Student: Which surface does this 66-residue minibinder cover on its target, an Asp23/Gls24 family envelope stress response protein from Nocardioides?

The target is: MSSPPSSPTTPADAAGSEPADRVAAAVLAVAGVDGLHGGAHGEVATYLPGRRVVGVRLRDPGCAVHVVLAWGVPIAGTAELVRRAVNGLVAGPVDVTIEDVSPPTVPAGPAS

The starting binder is: SDDEEYEIELTFKDENGEEVKEYLTVYVKDGDLDLSAVLYSSEGKNVTLKAKSEFFINKVKEAIKQ

Predicted complex (target, then binder):
């Protein structure tokens, strides 16, 4: 049956069976990615029954992903890693948008 | 003529401690930064940068001055 219908946002389903769930997981696994971002007005998401995957918009073909990066990693280089990770899952063009670059947390060293 | 375009160089270190240089095109409109910027990847694909946080703006300003 469908996943829980009343979740207000996408729960982190471990089963991740939808393409958007797999894209989101792959993006978050890239070093230097602090998170997915829904755009300035929450407009970037994939809508599924009873939930949405924030920061991932599937297209026909391709997809768009919107992220926040940690300061200290190469910006274009990390975005390219994101693009490649997504291209392992989704055929077609992958557009990467960086919605912010945030201060690193305590474990990250300062960028030069 | 009251709009300007800068290409700035940002230097980062990768996981191995090696320097990585990246170039960011920055637009200045009436003295304010407009960071709806495009970065160029080594594969010739563009990355859209919309970062507008005060933290990141200050990093860009430091790079322009240096």
């Amino acid at each position: 049956m469908s996943s829980p219908p009343s979740s207000p946002t996408t729960p982190a389903d471990a089963a991740g069976s939808e393409p958007a769930d797999r894209v989101a997981a792959a993006v978050l696994a890239v070093a230097g990615v602090d998170g997915l971002h829904g755009g300035a007005h929450g407009e970037v998401a994939t809508y599924l029954p009873g939930r949405r995957v924030v920061g991932v918009r599937l297209r026909d073909p391709g997809c768009a992903v919107h992220v926040v990066l940690a300061w200290g990693v190469p910006i274009a280089g990390t975005a390219e890693l994101v693009r490649r990770a997504v291209n392992g899952l989704v055929a077609g063009p992958v557009d990467v948008t960086i919605e912010d670059v945030s201060p690193p947390t305590v474990p990250a060293g300062p960028a030069s | 003529s009251d709009d300007e375009e800068y290409e700035i160089e940002l230097t980062f270190k990768d996981e191995n401690g090696e320097e990585v240089k990246e170039y960011l095109t920055v637009y200045v409109k009436d003295g304010d930064l407009d960071l709806s910027a495009v970065l160029y990847s080594s594969e010739g694909k563009n990355v859209t940068l919309k970062a507008k946080s005060e933290f990141f703006i200050n990093k860009v300003k430091e790079a322009i001055k240096q």

Tutor: It covers the target's loop from Trp71 to Pro74, the helix beginning at Ile75, and the strand around Ile98 with the loop that follows. The binder's fourth strand pairs with that target strand. All structures and binding effects here are computed, not measured. Each variant changes the best binder so far, called the parent.

Student: Glu22, in strand 2, hydrogen-bonds to the backbone of target Ile75, Ala76 and Gly77. Lys50, in strand 4, pairs with target Ile98 and touches Thr97 and Glu99. Does predicted binding get worse or better with E22V and K50R?

Tutor: Much worse, most likely. No reliable bound arrangement emerges. Glutamate suits the exposed backbone amides at the start of a helix, and valine's side chain cannot bond to them. That may be the cause, though the changes aren't separated.

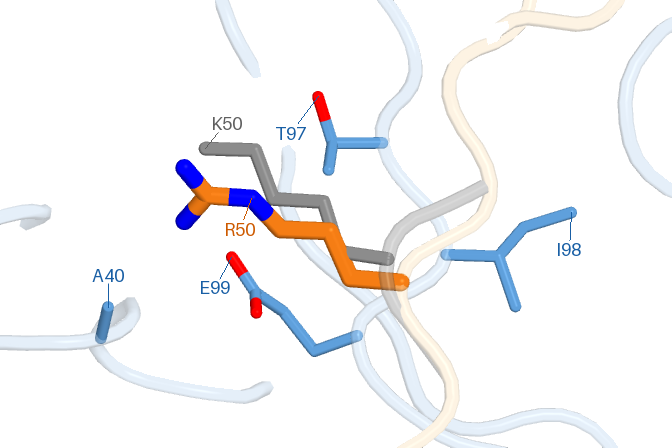
K50R is shown near target Thr97, Ile98 and Glu99, with the old side chain gray, the new one orange and target residues blue. Throughout, dashed lines are the polar contacts of just the one model drawn; the text follows the consensus of the predictions, so the two can differ.

Student: Phe12, in strand 1, lies along target Trp71 through Ile75, and Leu49, in strand 4, rests on target Ile98. Where does F12S with L49R land relative to the parent?

Tutor: Below it, by prediction. The binder shifts, bringing its Tyr40 onto the target. Ser12 reaches neither Trp71 nor Ile75, and Arg49 leaves Ile98 for target Ala40. A charged side chain probably fits that nonpolar spot poorly, but either change could contribute.

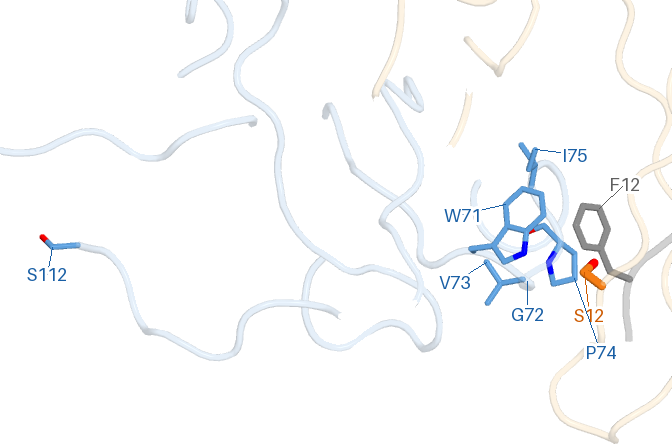
F12S is shown beside target Trp71 through Ile75.

Student: Val20, in strand 2, touches target Pro74, and Leu39, in strand 3, touches Ile75 and Ala76. Does the V20F and L39D variant outperform the parent?

Tutor: No, it is predicted to underperform badly, with no dependable placement. Aspartate may bury a charge against the nonpolar start of the helix, and phenylalanine may crowd Pro74.

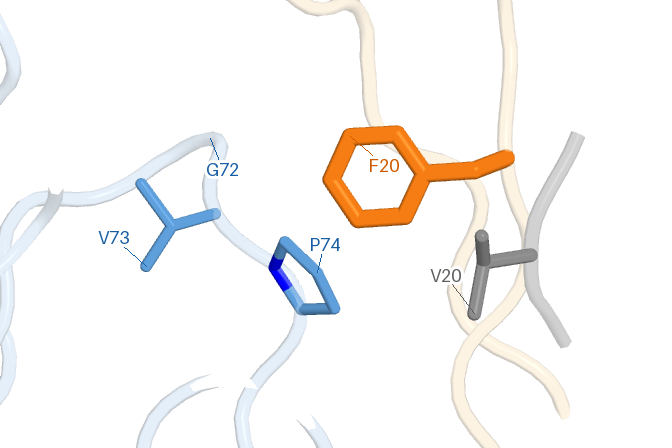
V20F is shown near target Gly72, Val73 and Pro74.

Student: In strand 4, Val47 contacts target Ala79 and Ile98, and Ala51 contacts Asp100. In which direction do V47I and A51R push binding?

Tutor: Downward, as modelled. Ile47 trades Ile98 for target Ala76, while Arg51 only grazes Glu99. Valine may fit better between the target's helix and strand, and the arginine forms no salt bridge to compensate.

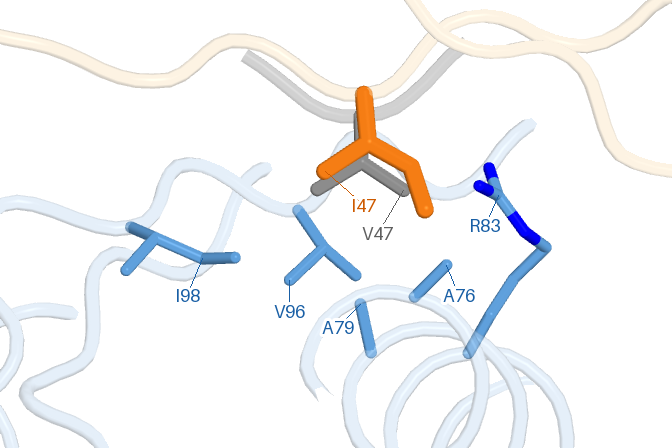
V47I is shown among target Ala76, Ala79, Val96 and Ile98.

Student: Take F12Q, S41V, K45F and K50R. Phe12 lies on the target's Trp71 loop, Ser41 in strand 3 skims target Glu80 and Arg83, Lys45 in strand 4 sits against Arg83, and Lys50 pairs with Ile98. Would this be a step backward?

Tutor: No, a predicted step forward, and this becomes the parent. Gln12 stays on the loop and hydrogen-bonds to the backbone of target Gly72. Val41 meets Ala76, Phe45 covers Ala79, Glu80, Arg83 and Val96, and Arg50 forms a salt bridge with Glu99, as does binder Lys52. Replacing a positive charge beside Arg83 with a broad ring plausibly helps, but no single change can take the credit.

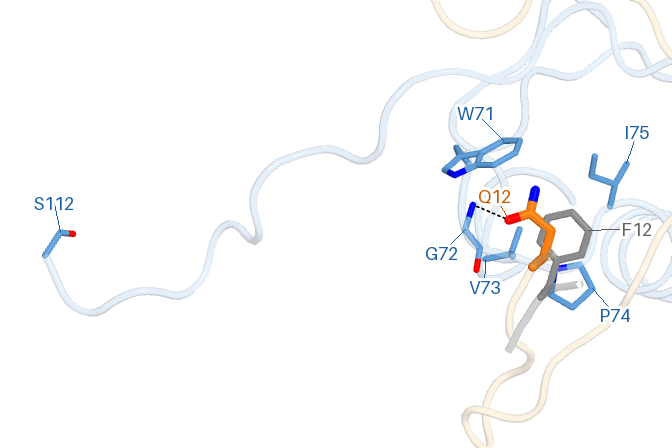
F12Q is shown against target Trp71 through Ile75.

Student: Binder loop residue Glu43 now has no lasting contact, while Phe56, in the binder's helix, touches target Trp71 and Val101. Is predicted binding worse or better with E43P and F56L?

Tutor: Worse, most likely. Leu56 keeps both partners and Pro43 has none, but binder Lys52 loses its salt bridge and Phe55 slips from target Ser102 toward Pro104. Leucine may fill the space less well, or proline may strain the loop.

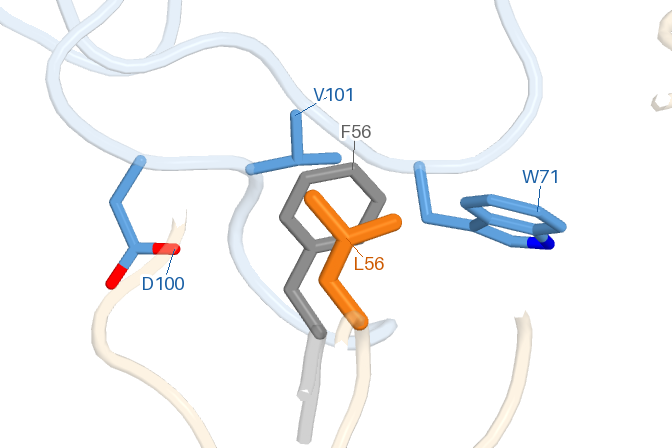
F56L is shown with target Trp71, Asp100 and Val101.

Student: Binder Thr11 brushes target Trp71, Gln12 bonds to Gly72, Leu49 touches Ile75 and Ile98, and Arg50 bridges to Glu99. Where do T11Y, Q12V, L49W and R50Y land against the parent?

Tutor: Far below it in the prediction, which finds no convincing complex. The new side chains can supply neither that hydrogen bond nor that salt bridge, and tryptophan may be too large at position 49.

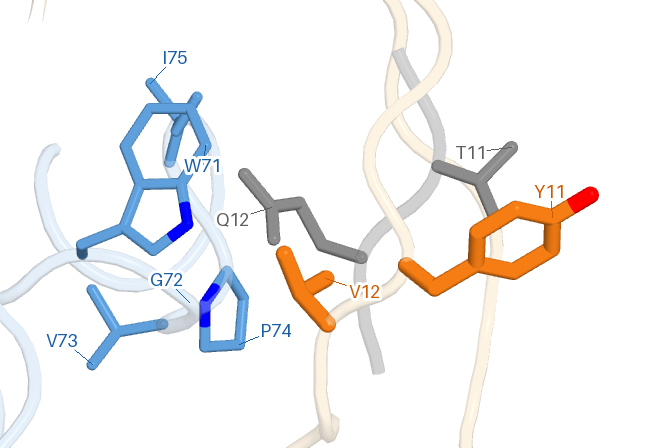
Q12V and T11Y are shown along target Trp71 through Ile75.

Student: Consider Q12W, E22Y, F45Q and T48H. Binder Gln12 and Glu22 bond to the target's backbone, Phe45 covers its helix, and Thr48 touches Thr97 while pairing with Ile98. Does this variant outperform the parent?

Tutor: No, it is expected to fall far short, and its position on the target is uncertain. Bulky rings replace two hydrogen-bonding side chains while the ring at 45 disappears, so several anchors probably fail together.

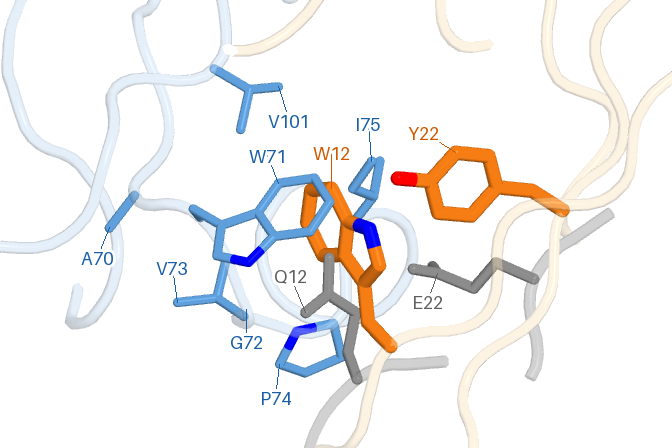
Q12W and E22Y are shown near target Trp71, Pro74 and Ile75.

Student: In the binder's loops, Leu33 makes no stable contact, while Lys52 bridges to target Glu99 and bonds through its backbone to Asp100. Which way do L33K and K52R push binding?

Tutor: Upward, by prediction, and both carry forward. Arg52 keeps those interactions, adds a hydrogen bond to the backbone of Glu99 and reaches target Ala40, although binder Arg50 loses its salt bridge. Lys33 stays off the target. Arginine's broader bonding group is the likelier explanation, but it isn't tested alone.

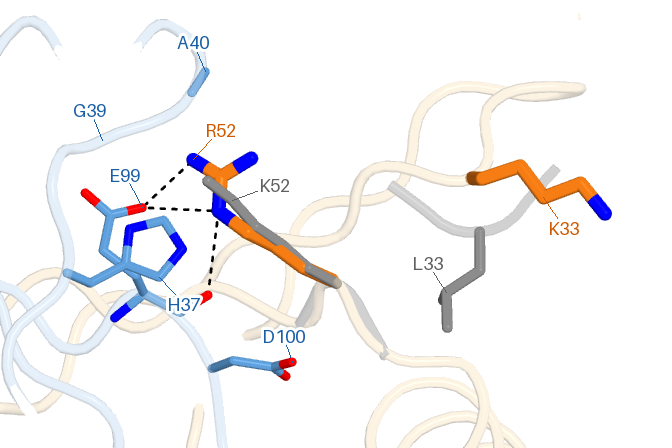
K52R and L33K are shown with target Ala40, Glu99 and Asp100.

Student: In the binder's helix, Phe55 touches target Trp71, Ser102 and Pro103, and Lys59 lies against Trp71. Would F55D with K59W be a step backward?

Tutor: Yes, predicted binding worsens sharply, leaving no trustworthy arrangement to inspect. Aspartate probably cannot replace the ring between Trp71 and Pro103, and the added tryptophan may crowd that site.

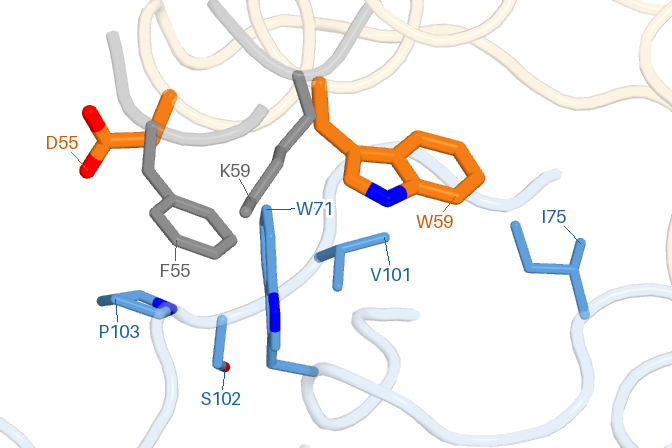
F55D and K59W are shown around target Trp71, Ser102 and Pro103.

Student: Binder Arg50 pairs with target Ile98 and touches Glu99, and Phe55 spans Trp71, Ser102 and Pro103. Does modelled binding get worse or better with R50K and F55L?

Tutor: Much worse, most likely, even though Lys50 gains a salt bridge to Glu99. Leu55 touches Trp71 and Pro104 but leaves Ser102 and Pro103. Binder Leu10 and Gln12 both lose Trp71, and Gln12's bond moves from Gly72 to Val73. Losing the ring may unsettle this whole corner.

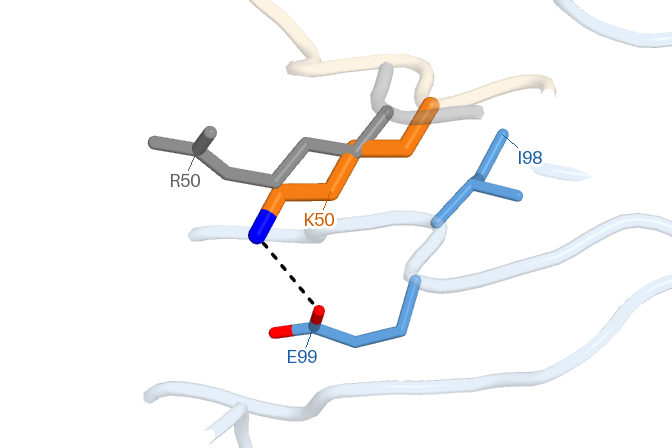
R50K is shown beside target Ile98 and Glu99.

Student: Binder Leu10, Gln12 and Phe56 all touch target Trp71, and Arg52 holds Glu99 and Asp100. Where does a variant with L10Y, Q12N, R52P and F56G land?

Tutor: Far below the parent, as computed, with no credible placement. Proline gives up arginine's bonds, while glycine removes a ring and may weaken the helix. Any of the four changes could share the blame.

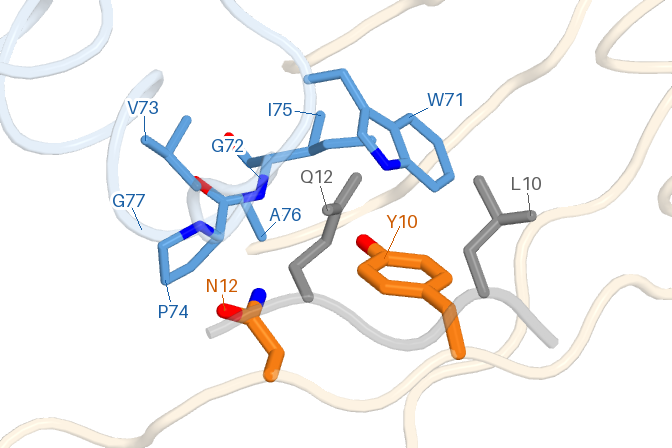
Q12N and L10Y are laid onto the parent's pose near target Trp71 through Gly77.

Student: Neither Val38, in strand 3, nor Val60, in the binder's helix, keeps contact with the target. Does V38I with V60I outperform the parent?

Tutor: Yes, it is predicted to, and it becomes the parent. Neither isoleucine engages the target, so contacts don't explain the gain. Slightly larger side chains might fill out the binder's own fold.

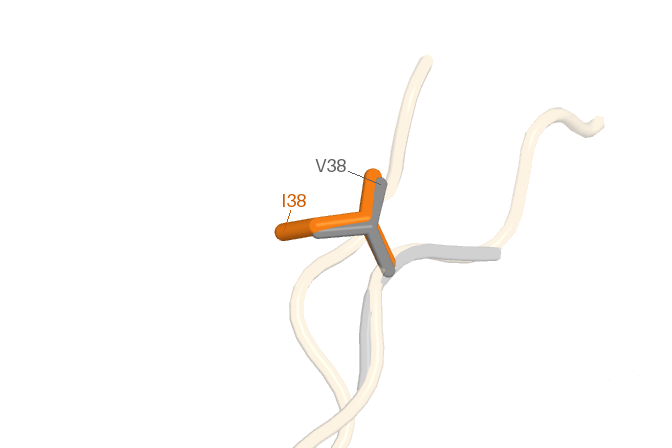
V38I is shown with no target residue close enough to draw.

Student: Lys13, in strand 1, skims target Gly72 to Pro74. Binder loop residue Ser53 bonds to target Asp100 through both backbone and side chain. In which direction do K13W and S53R push binding?

Tutor: Steeply downward in the prediction, with no well-defined complex. Arginine could attract Asp100, but it probably cannot reproduce serine's close hydrogen bond. Tryptophan's bulk may also interfere.

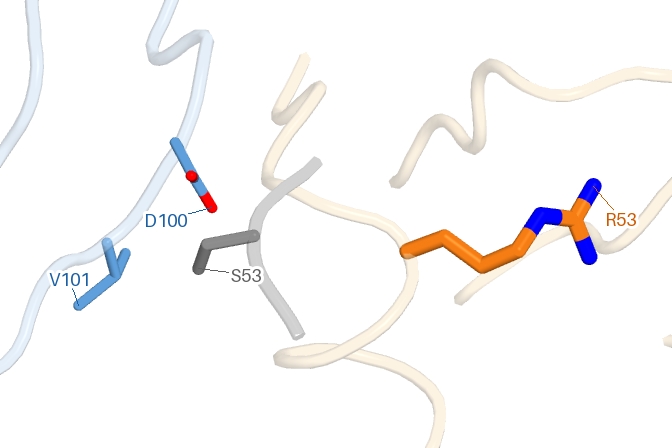
S53R is laid onto the parent's pose beside target Asp100 and Val101.

Student: Leu24, in strand 2, and Tyr40, in strand 3, have no persistent target partners. Would L24H and Y40K set the binder back?

Tutor: Yes, predicted binding worsens. The new residues also stay off the target, but binder Leu39 loses target Ile75 and Ala76. The more polar side chains may disturb the sheet that positions it.

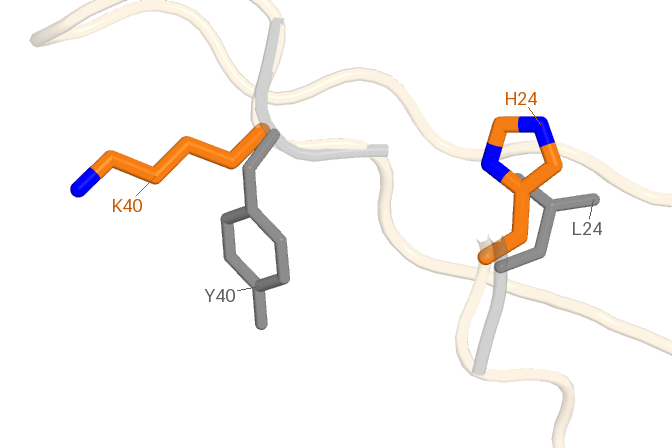
L24H and Y40K are shown with no target residue in drawing range.

Student: Val28, in strand 2, has no regular target contact, and Phe55 still sits against target Trp71, Ser102 and Pro103. Is predicted binding worse or better with V28I and F55E?

Tutor: Worse, most likely. Ile28 gains no partner, Glu55 touches Trp71, Pro103 and Pro104, and binder Leu10 and Gln12 again lose Trp71. Since variants with leucine, aspartate and glutamate at 55 all fall back, the ring's shape may matter more than greasiness alone.

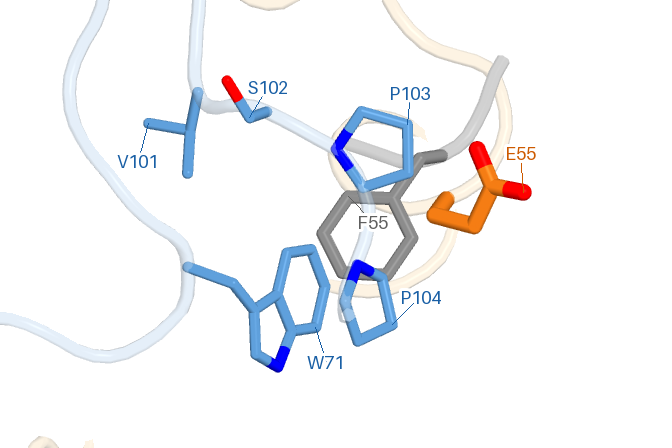
F55E is shown with target Trp71 and Val101 through Pro104.

Student: Binder Leu39 touches target Ile75 and Ala76, Ser42 grazes Glu80 and Arg83, Thr48 pairs with Ile98, and Phe56 meets Trp71 and Val101. Where do L39K, S42N, T48I and F56A land?

Tutor: Far below the parent, by prediction. Ile48 preserves the strand pairing, which uses only backbone atoms. Lys39 and Asn42 make no lasting contact, though, and Ala56 hardly reaches the target. Lost nonpolar packing at 39 and 56 is the likely cost.

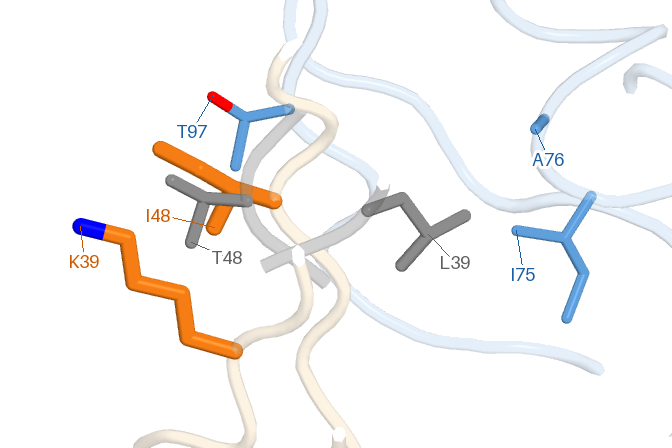
T48I and L39K are shown with target Ile75, Ala76 and Thr97.

Student: Binder loop residue Glu15 has no settled contact, and Ala51 only brushes target Glu99 and Asp100. Does E15Y with A51P outperform the parent?

Tutor: No, it is predicted to do far worse. Tyr15 gains hydrogen bonds to target Ala31 and Thr78 and touches Pro74 and Leu81, but binder Gln12 loses Pro74 and Val47 loses Ala79. Pro51, just reaching Asp100, may distort the end of the pairing strand. The contacts alone don't explain so large a drop.

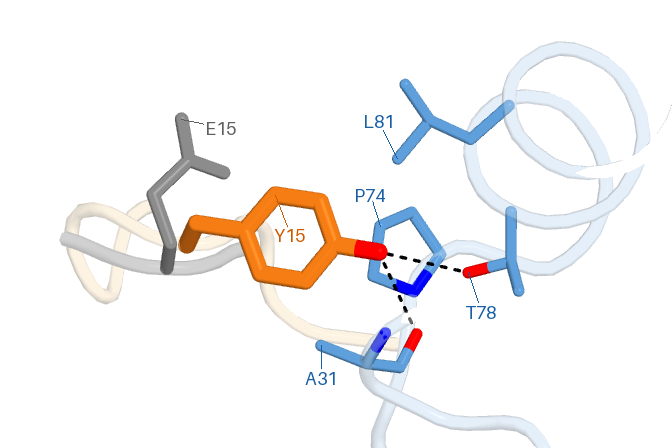
E15Y is shown among target Ala31, Pro74, Thr78 and Leu81.

Student: Which design comes out best overall?

Tutor: The one carrying F12Q, L33K, V38I, S41V, K45F, K50R, K52R and V60I. It is predicted to bind far better than the start, with a confidently modelled interface.

Its sequence is: SDDEEYEIELTQKDENGEEVKEYLTVYVKDGDKDLSAILYVSEGFNVTLRARSEFFINKIKEAIKQ

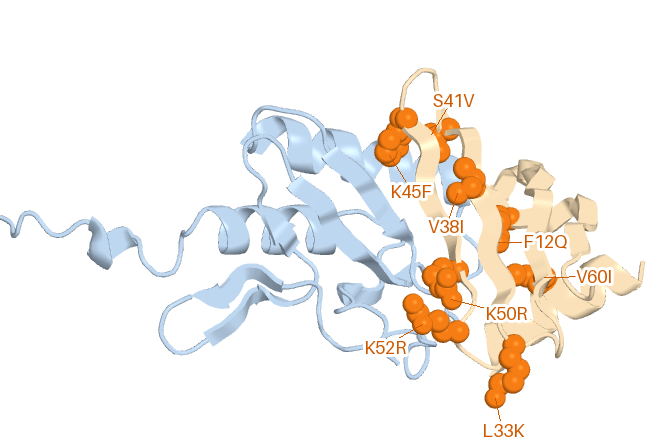
The final complex is shown with the target pale blue, the binder pale orange and side chains that differ from the start as orange spheres.

Student: So what does this target want from a binder?

Tutor: The changes come in groups, so each preference is an inference. The predictions favor a strand that pairs with target Ile98 through the backbone of binder positions 48 and 50. Beside it, they favor nonpolar side chains against the target's helix and strand: Leu39, Val41, Phe45, Val47 and Leu49. Target Trp71 is best served by the rings of binder Phe55 and Phe56, with Leu10 and Lys59 alongside.

Polar groups do well where they have a precise partner: binder Gln12 at the backbone of target Gly72, Glu22 at the start of the helix, Arg52 at Glu99 and Ser53 at Asp100. Away from the interface, the isoleucine pair at 38 and 60 is favored.

The predictions go against variants that put charge at binder positions 39 or 49, remove the rings at 55 or 56, replace Glu22 or Ser53, or bring proline into the end of the pairing strand or its flanking loops. Extra contacts seem to count for little when existing ones are disturbed.